The target was a putative transposase from Bacteroidota.

Target sequence: MNLNLRRKRKRRLPAREKESLSQPQEINNTWSMDFMSDSLVFGRKFRVLNVIDDYNREALAIEVDFSMSGERVKQILNEVIYSRRKPKKIRVDNGPEFISKALKQWAQKNEIELKYIQPGSPTQNAYIERFNRLFREDILDAYLFSDLHQVRELVWEWMDDYNESHPHKSLGGISPIAYLKKMKNNQTLNRQFQK

Starting minibinder sequence: MSRKVRDGRNLVELGPDGRIKRLLAPVGATSITLPDRAGNPVRVDLPEPDLSKPPVTVDIDRVDPDDPADLAALGRAIAFLLAKKARRR

All structures and binding outcomes described here were predicted computationally, not measured.

## Mutant 1: R6F, L23F

Binder loop residue Arg6 hydrogen-bonded to the backbone of target Glu137 and lay against Ala142 and Tyr143. Leu23, in the binder's second strand, touched target Val41 and hydrogen-bonded through its backbone to Ser146 and Gln150. Replacing both with phenylalanine was computed to be strongly unfavorable, so the start remained the working design. No reliable complex emerged; lost polar bonding or added bulk could have been responsible.

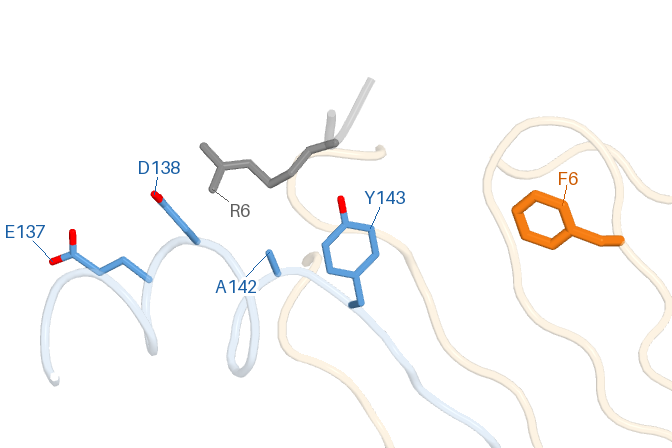
R6F overlaid on the earlier pose, with the old side chain gray, the new one orange, and target Glu137, Ala142 and Tyr143 blue. Each close-up shows one of several predicted models, with close polar atoms joined by dashes; some don't hold up in repeat predictions, and the text doesn't count them.

## Mutant 2: R22K, V27A

Binder Arg22, in the second strand, formed a salt bridge with target Asp147. Binder loop residue Val27 rested on target Ala142 and paired with its backbone. The substitutions were computed to be highly unfavorable and were dropped. The binder's placement became uncertain, perhaps because these contacts depended on side-chain reach, which both substitutions reduced.

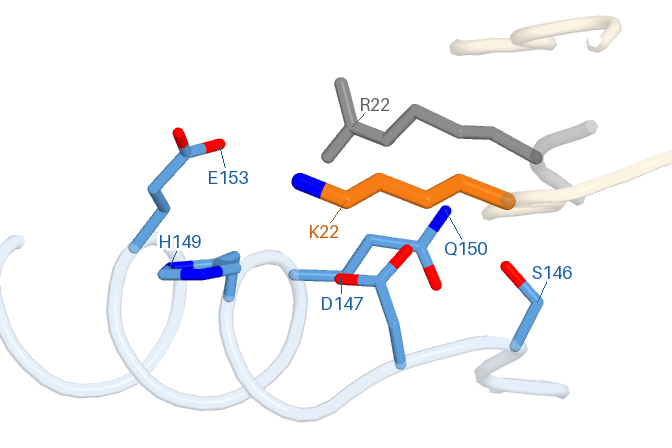
R22K superimposed on the earlier pose, near target Asp147 and Gln150.

## Mutant 3: R22Y, R88Y

Tyrosines replaced binder Arg22, the partner of target Asp147, and binder helix residue Arg88, which bridged to target Asp38 near the like-charged Arg136. This mutant was computed to be unfavorable and was set aside. It had no dependable binding mode, plausibly because neutral rings could maintain neither salt bridge.

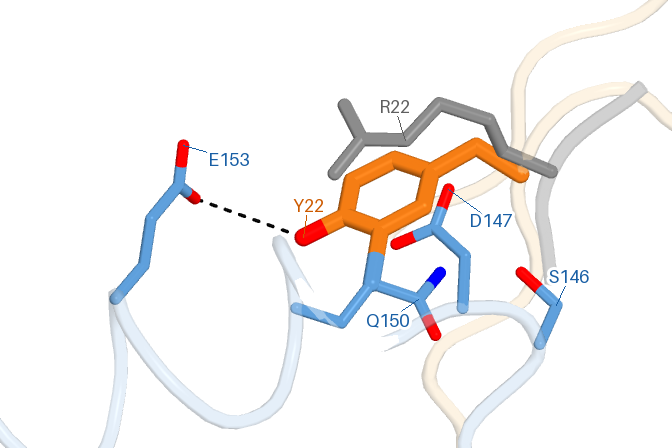
R22Y with target Ser146, Asp147 and Gln150.

## Mutant 4: L23F, K53E

Binder Leu23, beside target Val41, became phenylalanine, while binder Lys53, a loop residue with no lasting target contact, reversed its charge. The pair was computed to be very unfavorable and was discarded. The complex was poorly defined. Because only Leu23 had been at the interface, a badly fitting ring seemed the likelier cause, although a charge effect remained possible.

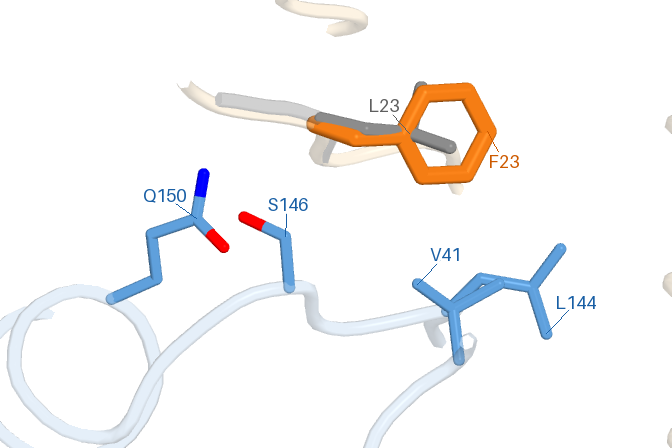
L23F among target Val41, Leu144, Ser146 and Gln150.

## Mutant 5: L23S, R89Q

Serine replaced binder Leu23 next to target Val41, and glutamine replaced the binder's terminal Arg89, which leaned on target Asp141. Computed to be strongly unfavorable, this mutant left the working design unchanged. No consistent placement was found. Serine could still offer backbone hydrogen bonds, so the loss may have reflected missing nonpolar surface, or the removal of a positive charge near Asp141.

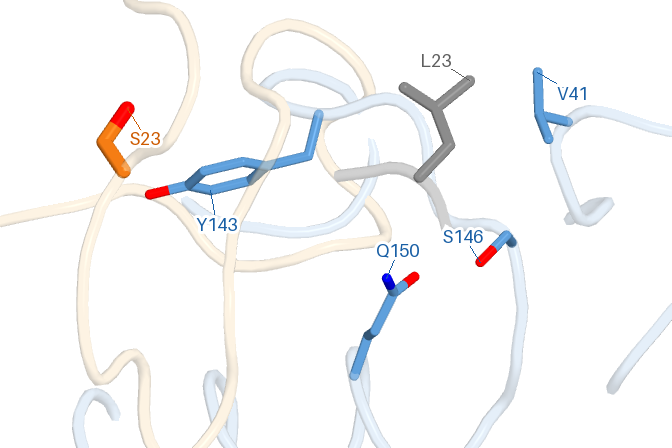
L23S laid over the earlier pose, with target Val41, Ser146 and Gln150.

## Mutant 6: A25L, P26R

In the binder's second strand, Ala25 touched target Leu144 and paired with its backbone, while Pro26 sat against target Tyr143. Together the substitutions were computed to be favorable, and the mutant became the working design.

Leu25 kept the backbone bond, and Arg26 both contacted and hydrogen-bonded to Tyr143. Binder Leu23 gained contact with target Leu144, although binder Arg6, Arg9 and Arg22 lost their respective interactions with target Ala142, Leu154 and Asp147. Arginine may have helped because it can lie along an aromatic ring and suits a strand better than proline, but its contribution was not isolated.

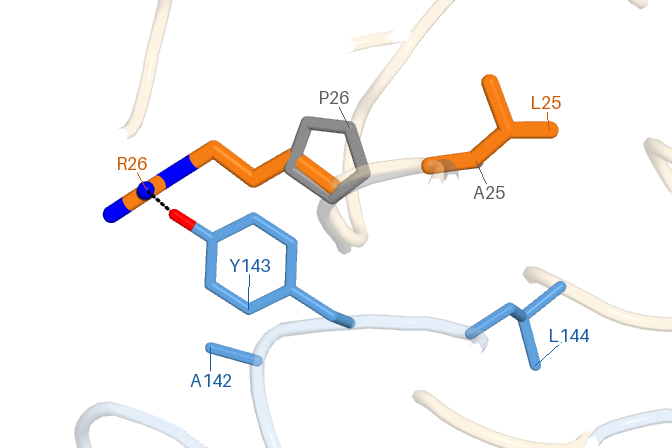
A25L and P26R beside target Ala142, Tyr143 and Leu144.

## Mutant 7: L24I, L25K

Binder strand residue Leu24 nestled against target Tyr143, Phe145 and Leu154, and binder Leu25 paired with the backbone of target Leu144. Changing both was computed to be highly unfavorable, and neither substitution was kept. The binder could not be placed reliably. Isoleucine's branching near the backbone may have spoiled the hydrophobic fit, or lysine's charge may have been poorly tolerated beside Leu144.

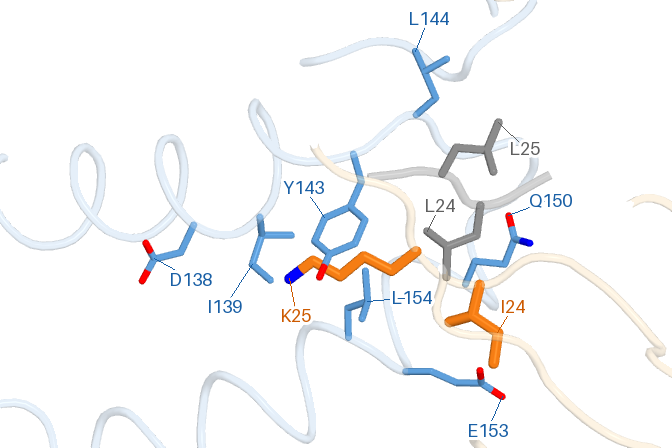
L24I and L25K overlaid on the earlier pose, with target Tyr143, Leu144 and Leu154.

## Mutant 8: M1Y, L25A

The binder's N-terminal Met1 only grazed target Asp161 in the working design, while binder Leu25 held its backbone bond to target Leu144. This combination was computed to be favorable and was carried forward alongside Arg26.

Tyr1 brushed target Asp161 and Ser165, and Ala25 preserved the backbone bond. Binder Leu23 shifted from target Leu144 to Val41, and binder Arg26 lost its hydrogen bond to target Tyr143. These contacts did not readily explain the gain, though they suggested that position 25 needed no large side chain.

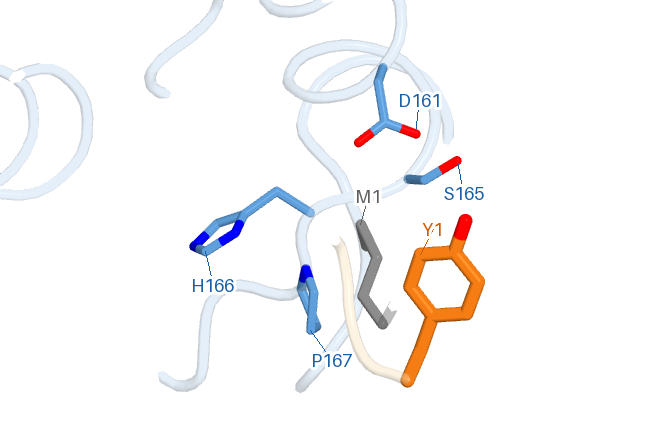
M1Y near target Asp161, Ser165 and His166.

## Mutant 9: I20V, K85Y

Binder loop residue Ile20 touched target Phe42. From the binder's helix, Lys85 hydrogen-bonded to the backbones of target Leu140 and Tyr143 and lay against Asp141, Tyr143 and Leu144. The mutant was computed to be very unfavorable and was not retained. No trustworthy complex resulted. Tyrosine probably could not mimic an ammonium group's bonding to backbone carbonyls, and valine may have covered less of Phe42.

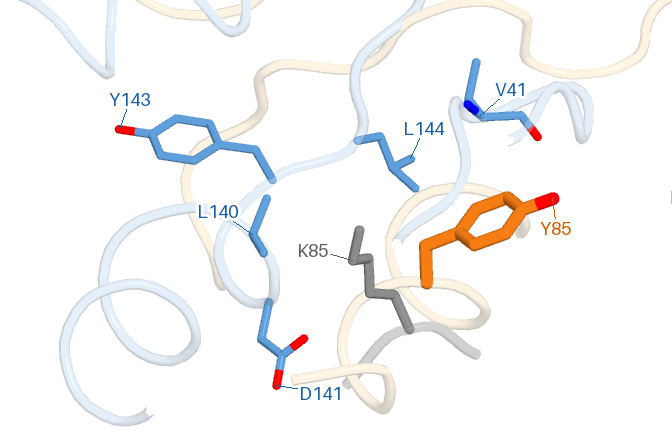
K85Y superimposed on the earlier pose, with target Leu140, Asp141 and Tyr143.

## Mutant 10: Y1R, A25W

Binder Tyr1 had glancing contacts with target Asp161 and Ser165, and binder Ala25 paired with target Leu144. Their replacement was computed to be strongly unfavorable, so both stayed. Arg1 found no stable partner, Trp25 kept the backbone bond, and binder Arg9 and Val27 gained contact with target Tyr143. The contacts left so large a loss unexplained, though tryptophan's bulk may have strained the strand pairing.

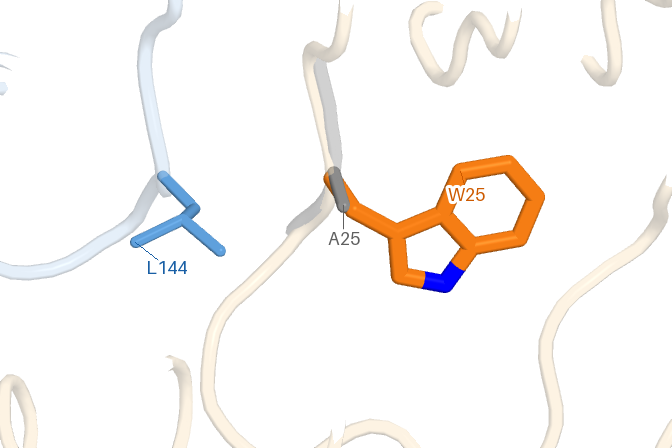
A25W beside target Leu144.

## Mutant 11: R6P, R26P

Prolines replaced binder Arg6, which by then had no persistent target contact, and binder Arg26, which lay on target Tyr143. The result was computed to be highly unfavorable and was rejected. Pro6 skimmed target Tyr143 and Glu157, Pro26 still met Tyr143, and binder Leu81 gained contact with target Leu144. With contacts largely preserved, the cost may have come from backbone restriction or reduced positive charge near an acidic surface.

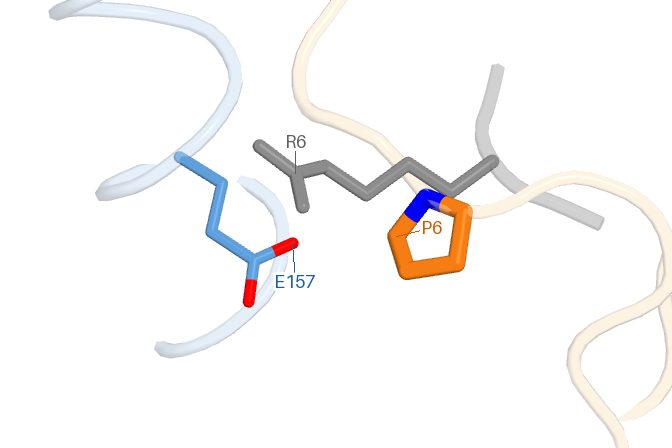
R6P near target Glu157.

## Mutant 12: R6P, A25L

Proline again replaced the binder's unengaged Arg6, now with leucine replacing binder Ala25 opposite target Leu144. This pairing was computed to be unfavorable, and the working design stood. Pro6 made a backbone hydrogen bond to target Tyr143 and touched Leu154, Leu25 kept its backbone pairing, and binder Leu23 reached target Leu144. The added contacts did not account for the decline. Its smaller size than in mutant 11 was consistent with a benefit from keeping Arg26.

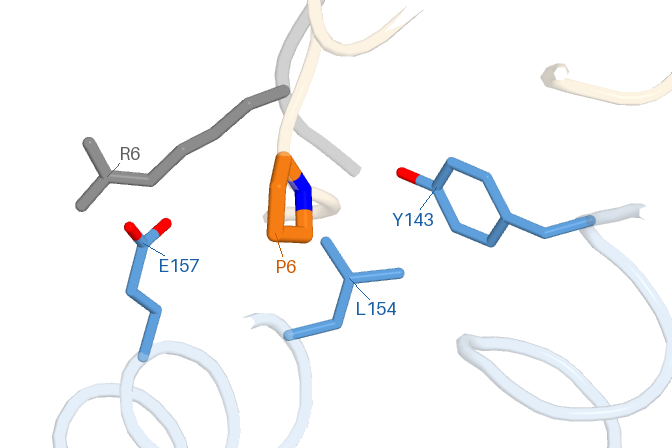
R6P with target Tyr143, Leu154 and Glu157.

## Mutant 13: L23E, L82M

Two binder leucines changed: Leu23 against target Val41, and Leu82, in the helix, against target Leu144. The substitutions were computed to be strongly unfavorable and went no further. The binding mode was unresolved. A carboxylate beside nonpolar Val41 was a plausible cause, although the more flexible methionine could have contributed.

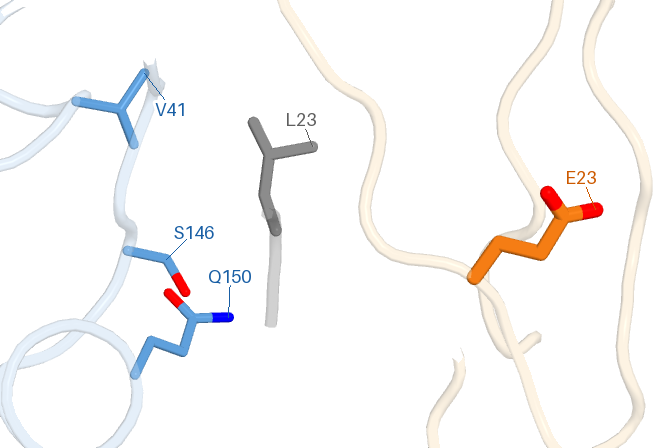
L23E laid over the earlier pose, near target Val41, Ser146 and Gln150.

## Mutant 14: K85R, R89Y

Binder Lys85 bonded to the backbones of target Leu140 and Tyr143, and binder Arg89 touched target Asp141. The mutant was computed to be unfavorable and was not adopted. Arg85 kept those bonds and added a salt bridge to target Asp38, Tyr89 hydrogen-bonded to Asp141, and binder Leu81 met target Leu144. However, Arg85 lacked lysine's close fit against Tyr143 and Leu144, which may have outweighed the new polar contacts.

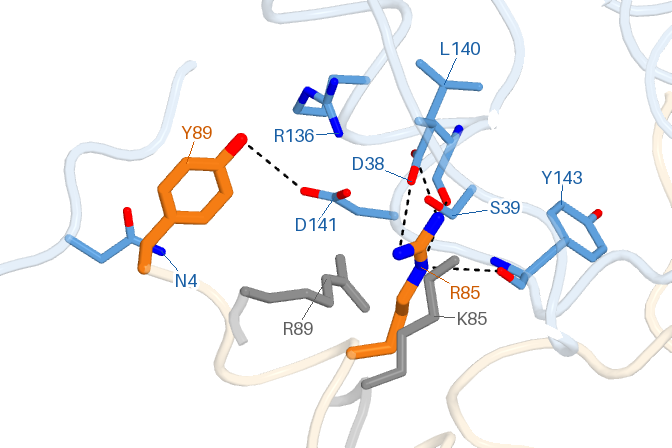
K85R and R89Y with target Asp38, Leu140, Asp141 and Tyr143.

## Mutant 15: L23F, L82D

Phenylalanine replaced binder Leu23 beside target Val41, and aspartate replaced binder Leu82 beside target Leu144. Computed to be very unfavorable, the pair was discarded. As with every mutant carrying Phe23, no reliable complex formed. Aspartate may have added a penalty by putting charge against a hydrophobic side chain and weakening the helix.

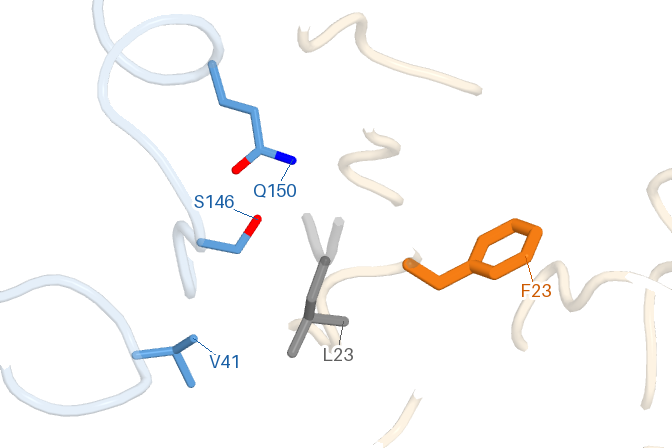
L23F overlaid on the earlier pose, with target Val41, Ser146 and Gln150.

## Mutant 16: R9H, K85R

Binder loop residue Arg9 touched target Leu154 and formed a salt bridge with Glu157, while binder Lys85 engaged the target backbone at Leu140 and Tyr143. These substitutions were computed to be unfavorable and were dropped.

His9 merely brushed target Tyr143. Arg85 bridged to target Asp38, bonded to the backbones of Ser39, Leu140 and Tyr143, and touched Leu144, as binder Ala25 and Leu81 now did. Losing the Glu157 bridge was a likely cost, but both Arg85 mutants had declined, so arginine may also have been responsible.

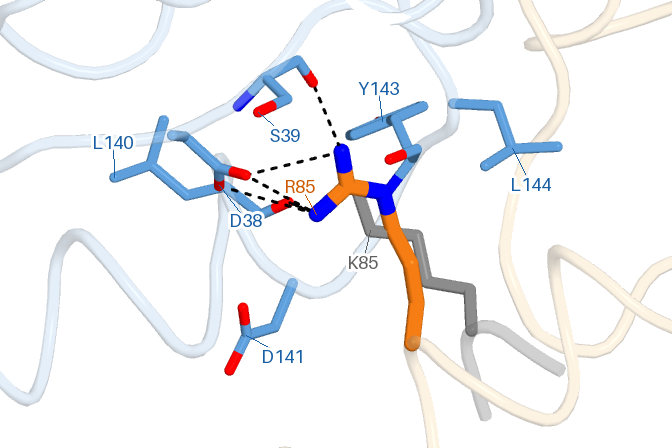
K85R among target Asp38, Ser39, Leu140 and Tyr143.

## Mutant 17: R3I, K85V

Arg3, in the binder's N-terminal loop, formed salt bridges with target Asp138 and Asp161, and binder Lys85 reached the backbones of target Leu140 and Tyr143. Making both nonpolar was computed to be highly unfavorable, and the working design was retained. The binder had no well-defined position, presumably because neither new side chain could supply charge or donate a hydrogen bond.

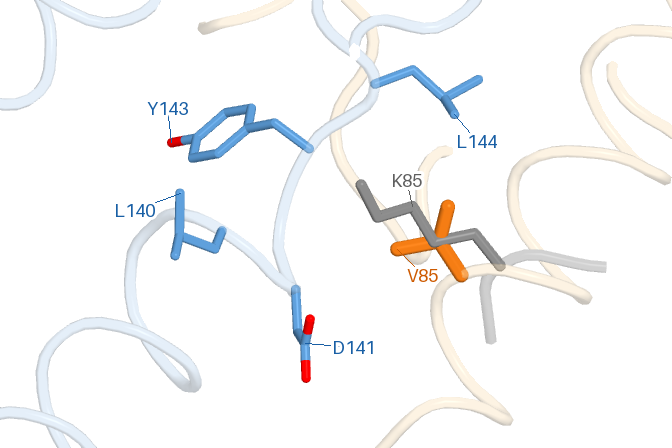
K85V with target Leu140, Asp141, Tyr143 and Leu144.

## Mutant 18: L11Y, K21T

Leu11, in the binder's first strand, had no regular target contact, and Lys21, in its second, only grazed target Ser146. The mutant was computed to be favorable and became the working design.

Tyr11 hydrogen-bonded to target Gln150, while Thr21 remained in light contact with Ser146. Binder Arg22 and Leu24 also settled against Gln150, and binder Leu23 moved from target Val41 to Leu144. Tyrosine's longer reach and hydroxyl may have organized the contacts around Gln150, and threonine may have stabilized the strand; the two effects were not separated.

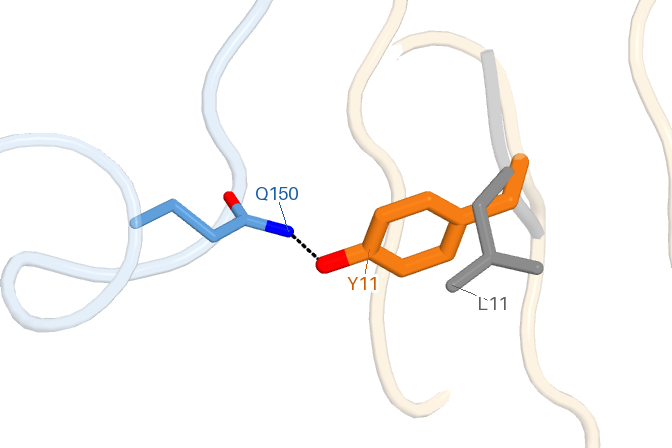
L11Y beside target Gln150.

## What the predictions favored

Mutant 18 was the best design overall. It carried M1Y, L11Y, K21T and P26R, had a confidently predicted interface, and was computed to be far more favorable than the start.

Final sequence: YSRKVRDGRNYVELGPDGRITRLLARVGATSITLPDRAGNPVRVDLPEPDLSKPPVTVDIDRVDPDDPADLAALGRAIAFLLAKKARRR

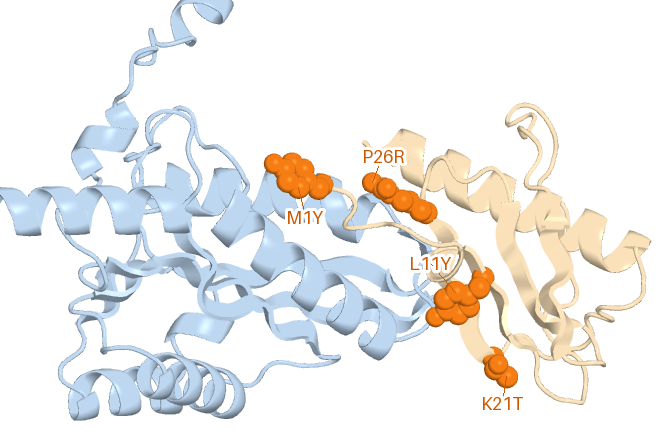
The final complex, with the target pale blue, the binder pale orange, and side chains differing from the start as orange spheres.

The predictions favored a binder strand running along target Ala142 to Ser146, held by backbone hydrogen bonds from binder Leu23, Ala25 and Val27. The preferred side chains there were leucine at 23 and 24 for the target's nonpolar surface at Tyr143, Leu144 and Phe145, a small alanine at 25, arginine at 26 along Tyr143, and valine at 27. Around this strand, binder Leu81 and Leu82 covered target Leu144, and binder Ile20 and Ile60 covered target Phe42.

Among polar contacts, the predictions favored binder Lys85 against the backbone of target Leu140 and Tyr143, and binder Tyr11 reaching target Gln150. Binder Arg3, Arg9 and Arg22 complemented target Asp161, Glu157 and Asp147, respectively.

Because substitutions came in pairs, each single-position preference remained an inference. The computed outcomes argued against aromatic, small polar or acidic residues at binder position 23, tryptophan or lysine at 25, proline at 6 or 26, charge at 82, removal of the salt-bridging arginines, and replacement of Lys85. Even conservative swaps appeared in unfavorable mutants, and extra contacts alone did not ensure better predicted binding.